Side-chain requirements of a minibinder for an RNA-binding protein

An exposed β-strand poses a mixed chemical problem: its backbone needs hydrogen-bond partners, its nonpolar side chains need cover, and nearby charges need water or a counter-charge. The site examined here, on an RNA-binding protein, presented such a strand, and the starting design was a 91-residue minibinder. The structures and all effects on binding came from computational prediction and were not measured.

Target sequence: MPFRMEDMKEMWPKGSRITIVKHNHNILFGKIICYSGDKLVFKDDEGDEYFIYPHSIKYVISEGVIHIAIQRD

Starting design: ETIWLSLARNGDGSDGKKDTYRITVKVDGEPPQVFDFDSGNPEDIKSVAKSIVKLAIKYKSKTFLKKLVDFLEDNFSDEVVEKFKEFFKKL

The binder's first strand paired with target I66, I68, I70 and R72 through backbone hydrogen bonds, while its second helix lay against the target's isoleucines and reached K58 and Y59. Each variant was compared with the parent sequence, the best design up to that point, and its substitutions were discarded unless stated otherwise. Substituted positions always refer to the binder.

The first variant changed F to W at position 71 and D to Y at position 74, both in the second helix. F71 had rested on target Y59, I66 and I68, and D74 had formed a salt bridge with target K58 and a hydrogen bond with target Y59. Predicted binding was greatly reduced, and no reliable complex emerged. Crowding by two larger rings and loss of the charge pair were both plausible causes.

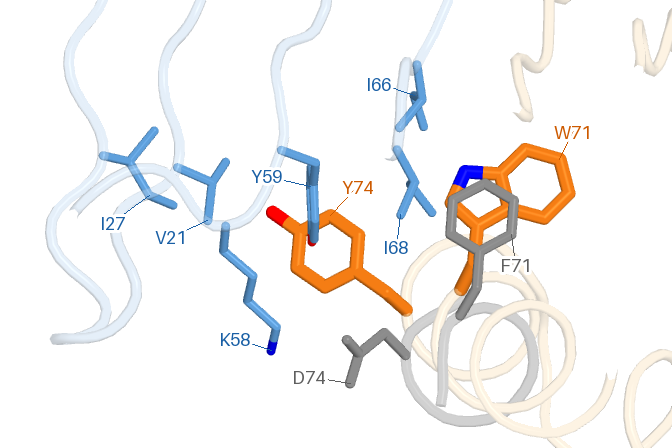
F to W at position 71 and D to Y at position 74 near target K58, Y59, I66 and I68, with old side chains gray, new ones orange and target residues blue. These views use one predicted model apiece and draw its polar contacts as dashes; the description keeps to bonds found in a majority of the models.

T to G at position 2 was combined with N to F at position 75. T2, in the first strand, had hydrogen-bonded to target D7 and Q71, while the helical N75 only grazed target Y59 and I66. The variant scored far below the parent sequence and could not be placed with confidence. Glycine lacks threonine's hydroxyl and its preference for strands, which may have loosened the pairing.

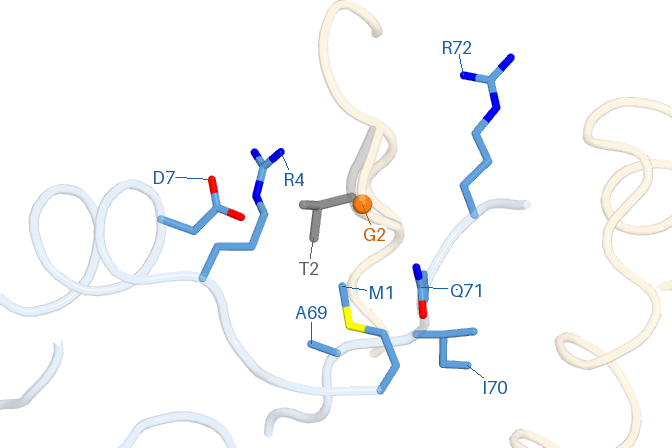
T to G at position 2, with target D7, A69 and Q71.

Another variant carried I to M at position 3 and Y to M at position 59. Binder I3, in the paired strand, and binder Y59, in the first helix, had both lain against target R72. Predicted affinity decreased sharply, leaving the binding geometry uncertain. Flexible methionines may have supported the arginine less well than a branched side chain and a flat ring.

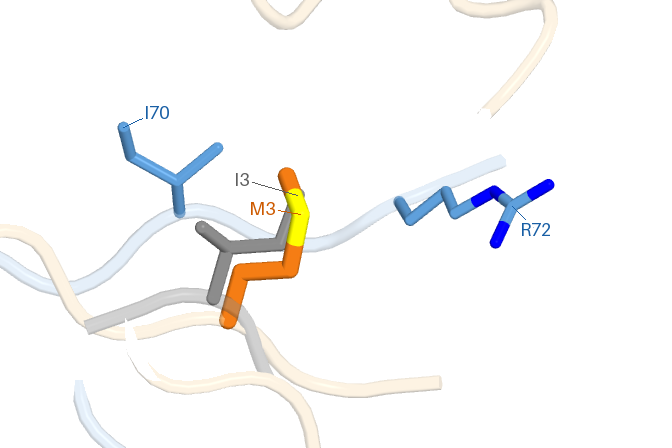
I to M at position 3, beside target I70 and R72.

S to Y at position 6 was tested with Y to P at position 59, replacing the strand serine that touched target H67 and the tyrosine next to target R72. This variant was expected to be a much weaker binder, and its docking was unresolved. Proline could have distorted the first helix, although the added bulk at position 6 could equally have interfered.

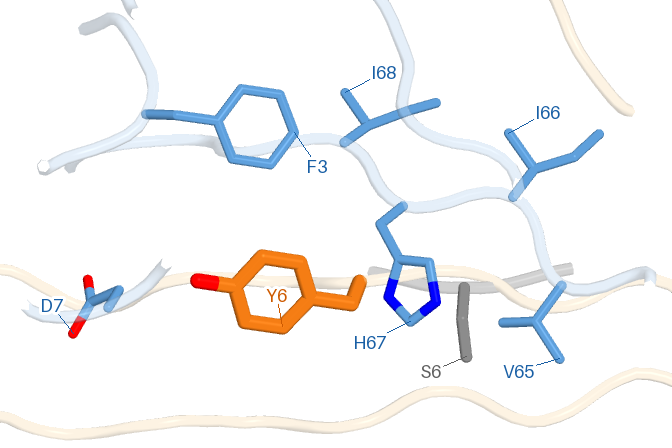
S to Y at position 6, near target I66, H67 and I68.

F to A was introduced at both position 71 and position 87. F71 had covered target Y59, I66 and I68, whereas F87, in the third helix, had no persistent target contact. Predicted binding improved, and the variant became the parent sequence. A71 still touched target Y59 and I68, binder I3 and W4 gained contacts with target I70 and H67, respectively, and binder K67 left target I70 and hydrogen-bonded to the backbone of target M1. Given the earlier tryptophan result, a small residue at position 71 may have let the surfaces settle together, but its effect was not separated from that of A87.

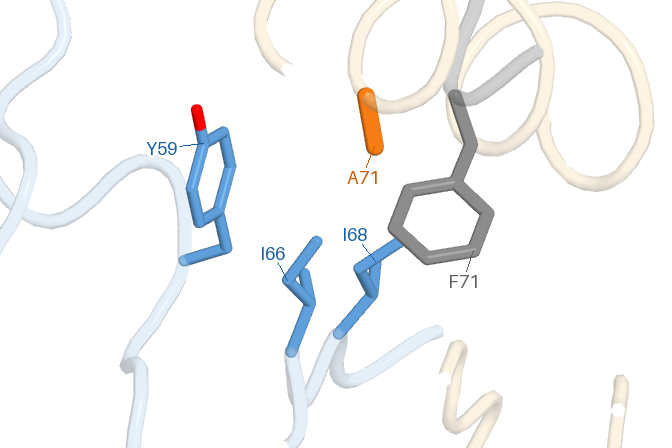
F to A at position 71, facing target Y59, I66 and I68.

L to V at position 5 was paired with K to L at position 83. L5 had bonded to the backbone of target I68 and contacted the I68 and I70 side chains; K83, in the third helix, made no steady contact. Predicted affinity increased, and both substitutions were kept. V5 preserved the leucine's contacts, binder A8 reached target V65, and binder K67 returned to target I70, although binder S6 lost a hydrogen bond to target H67. Valine's compact, strand-favoring shape may have helped, as may an indirect effect of L83.

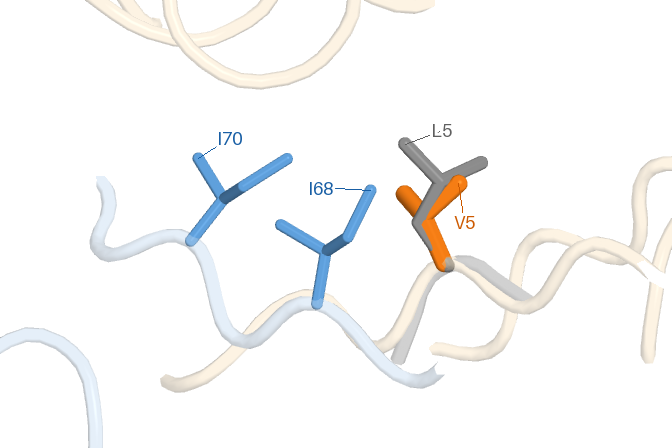
L to V at position 5, against target I68 and I70.

Three substitutions were then combined: S to G at position 61, F to W at position 64 and L to F at position 68. The loop residue S61 had brushed target I70 and Q71; in the second helix, F64 had rested on target I70 and L68 had skimmed target I68. Predicted affinity was much lower. W64 still met target I70, but G61 made no lasting contact and binder K67 lost its contact with that isoleucine. The larger rings may have disturbed the helix's seating.

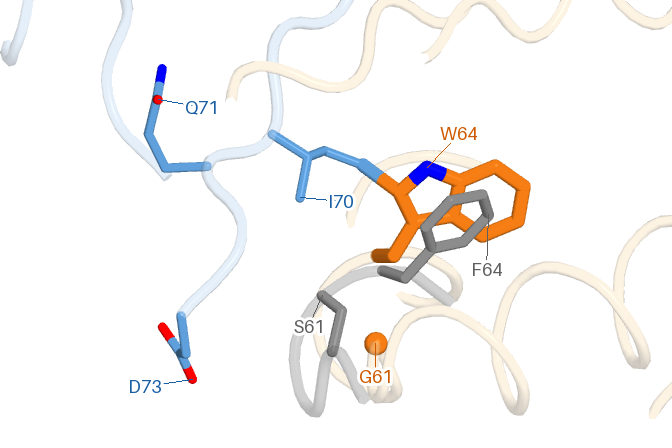
F to W at position 64 and S to G at position 61, near target I70, Q71 and D73.

T to W at position 2 accompanied K to E at position 62. T2 had supplied hydrogen bonds to target D7 and Q71, and the loop residue K62 had no regular partner on the target. The variant scored well below the parent sequence. W2 spread over target M1, P2, R4, A69 and I70 but made neither bond, while E62 gained a backbone hydrogen bond with target D73 yet put two negative charges close together. The extra surface apparently did not offset these polar costs.

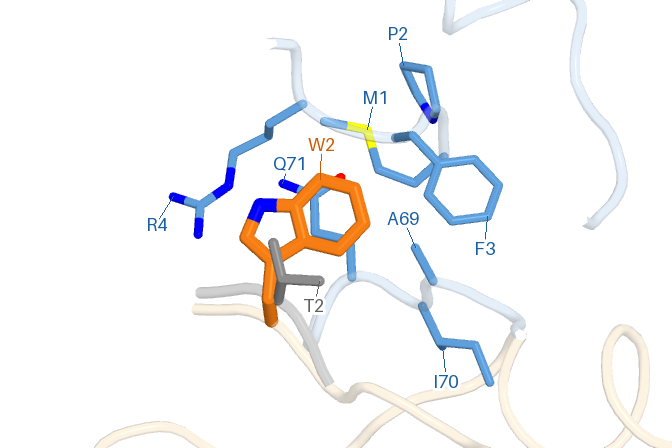
T to W at position 2, among target M1, P2, R4, A69 and I70.

W to R at position 4 was made together with Y to E at position 59. W4 had extended from the strand onto target F3, D7, M11, W12 and A69, and binder Y59 had flanked target R72. Predicted binding was severely reduced, with no dependable arrangement of the chains. Although the new charges could in principle complement target D7 and R72, they were probably poor replacements for aromatic packing.

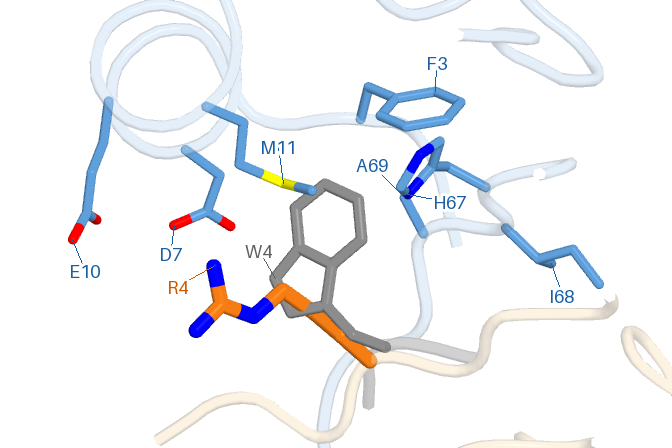
W to R at position 4, near target F3, D7, M11 and A69.

The next variant had S to G at position 61, F to L at position 64 and D to S at position 74. S61 and F64 had bordered target I70, and D74 had engaged target K58 and Y59. It was expected to be a weaker binder. S74 kept the hydrogen bond to target Y59 but lost the salt bridge, and although L64 still touched target I70, binder K67 no longer did. Either loss could have contributed.

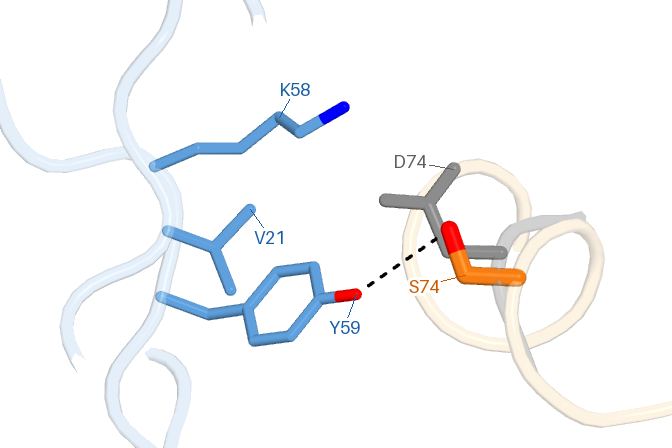
D to S at position 74, with target V21, K58 and Y59.

W to M at position 4, E to R at position 30 and N to R at position 75 were introduced together. W4 had covered the patch around target M11 and W12, the loop residue E30 had grazed target R72, and N75 had hydrogen-bonded to target Y59 and touched target I66. Predicted affinity decreased steeply, and the complex was poorly defined. Methionine offers less surface than tryptophan, and the arginines may have been repelled by target R72 and K58.

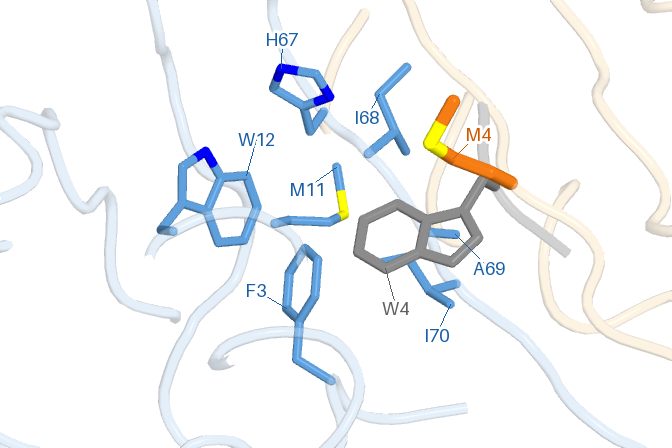
W to M at position 4, near target F3, M11, W12 and A69.

V to W at position 5 was joined by V to D at position 27 and K to D at position 60. V5 had contacted target I68 and I70, while the loop residues V27 and K60 lay at the fringes of target R72 and D73, respectively. The variant scored far below the parent sequence. D27 gained a salt bridge with target R72, but W5 and binder I3 lost contact with target I70, and binder A71 with target I68. The bulky indole probably held the surfaces apart.

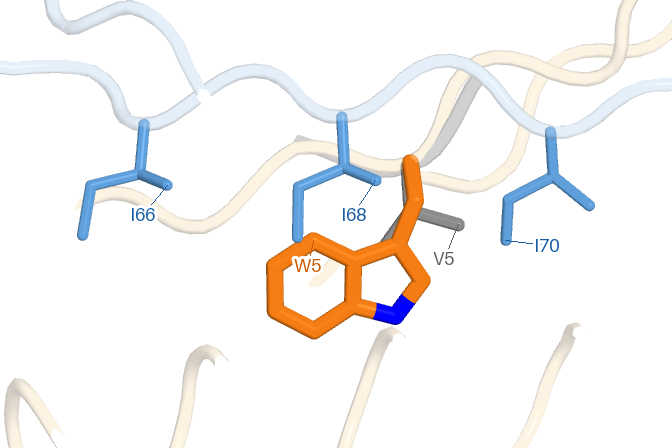
V to W at position 5, beside target I66, I68 and I70.

T to Y at position 2 was examined with V to M at position 27. T2 had linked target D7 and Q71, and V27 had scarcely reached target R72. Predicted affinity was far lower. Y2 bonded to target D7 but not Q71, M27 leaned on target R72, and binder I3 lost its packing against target I70 and R72. Every replacement of T2 had accompanied a large drop, suggesting that a small, branched hydroxyl side chain suited this spot.

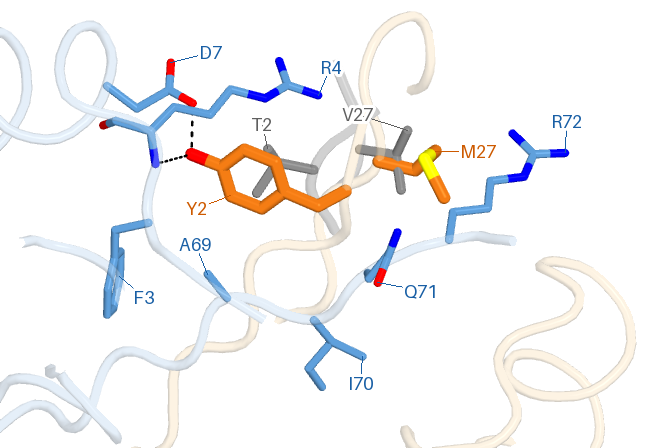
T to Y at position 2 and V to M at position 27, with target R4, D7, Q71 and R72.

Within the first strand, I to Y at position 3 was combined with A to L at position 8. I3 had contacted target I70 and R72, and A8 had touched target V65. Predicted binding was strongly reduced, and the model found no convincing placement. Either larger side chain may have hindered close strand pairing.

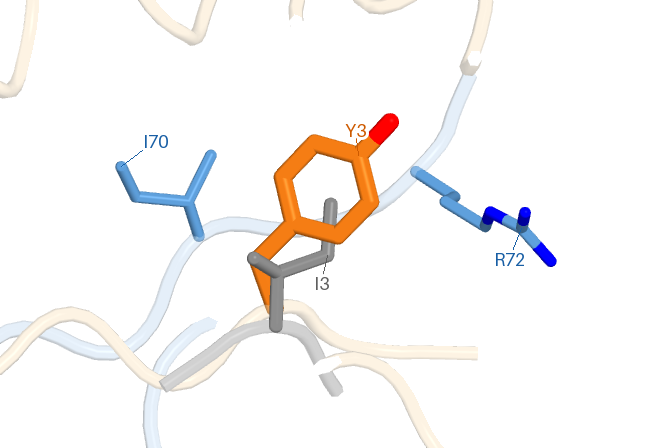
I to Y at position 3, next to target I70 and R72.

A further variant carried K to F at position 60, S to A at position 61 and D to E at position 74. K60 and S61 had made marginal contacts near the target's C-terminus, and D74 had bound target K58 and Y59. It was expected to be a far weaker binder. E74 retained the aspartate's interactions and the loop contacts stayed slight, while binder A8 left target V65. These modest differences did not explain so large a decline.

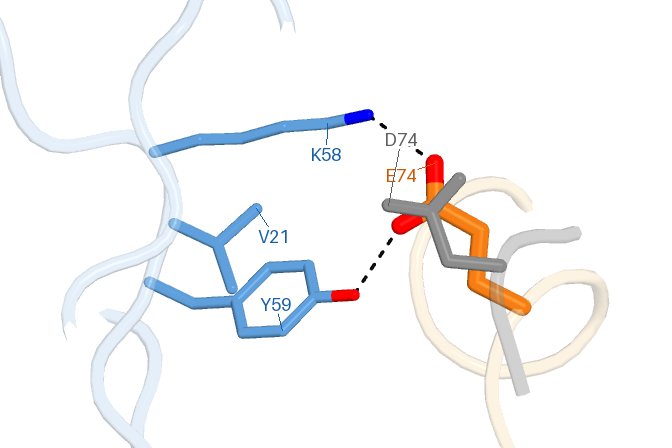
D to E at position 74, with target V21, K58 and Y59.

L to Q at position 7, K to I at position 60 and N to Q at position 75 were tested together. L7 had met target I66 through both backbone bonding and packing, K60 had brushed target D73, and N75 had contacted target Y59 and I66. Predicted affinity decreased greatly, and no trustworthy structure of the complex resulted. A polar amide at position 7 was probably a poor cover for the isoleucine.

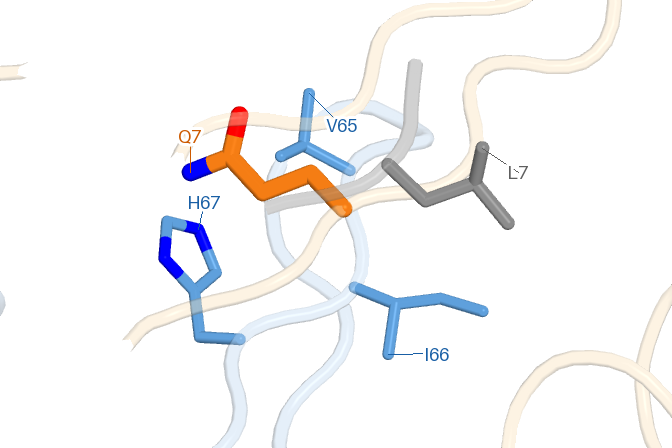
L to Q at position 7, near target V65, I66 and H67.

E to D at position 1 was combined with S to E at position 61 and D to A at position 74. The terminal E1 had bonded to the backbone of target R72, S61 had skimmed target I70 and Q71, and D74 had paired with target K58 and Y59. The variant scored below the parent sequence. D1 added a salt bridge to target R72 and E61 packed against target I70, but A74 lost both polar interactions and binder N75 lost its bond to target Y59. These losses apparently outweighed the gains.

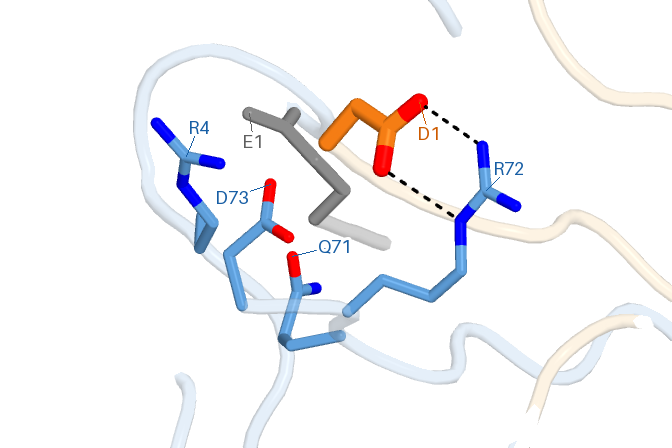
E to D at position 1, near target R4, R72 and D73.

S to A at position 39, K to H at position 90 and L to Q at position 91 altered a loop and the binder's C-terminal end, where none of the original residues had steady target contact. Predicted binding improved, and all three were retained. The new residues also stayed clear of the target, so contacts did not explain the gain; an effect on the binder's own fold was possible.

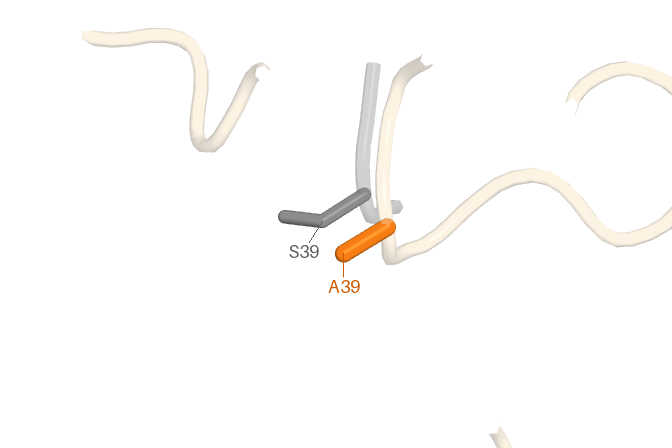
S to A at position 39, with no target residue close enough to be drawn.

This variant was the best overall, scoring far above the starting design with a confidently predicted interface. It carried V5, A39, A71, L83, A87, H90 and Q91, of which only V5 and A71 touched the target.

Final design: ETIWVSLARNGDGSDGKKDTYRITVKVDGEPPQVFDFDAGNPEDIKSVAKSIVKLAIKYKSKTFLKKLVDALEDNFSDEVVELFKEAFKHQ

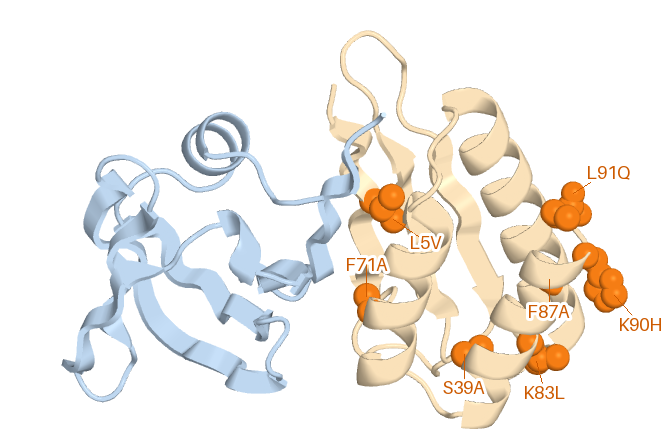
The whole final complex, with the target pale blue, the binder pale orange and side chains that differ from the start as orange spheres.

Because substitutions were always made in groups, the preferences at single positions remained inferences. The predictions favored a binder strand paired through positions 1, 3, 5 and 7 with target R72, I70, I68 and I66, with aliphatic I3, V5 and L7 covering the isoleucines. On the strand's other face, they favored the hydroxyl of T2 for target D7 and Q71, and the broad ring of W4 for the patch around target F3, M11 and W12. From the binder's helices, they favored aromatic Y59 beside target R72, F64 and K67 on target I70, a small residue at position 71, and the short polar D74 and N75, with both bonding to target Y59 and D74 pairing with target K58. The changes to avoid, by the same predictions, were bulky rings at positions 2, 3, 5 and 71, replacement of W4, a polar residue at position 7, and trading established contacts for peripheral salt bridges.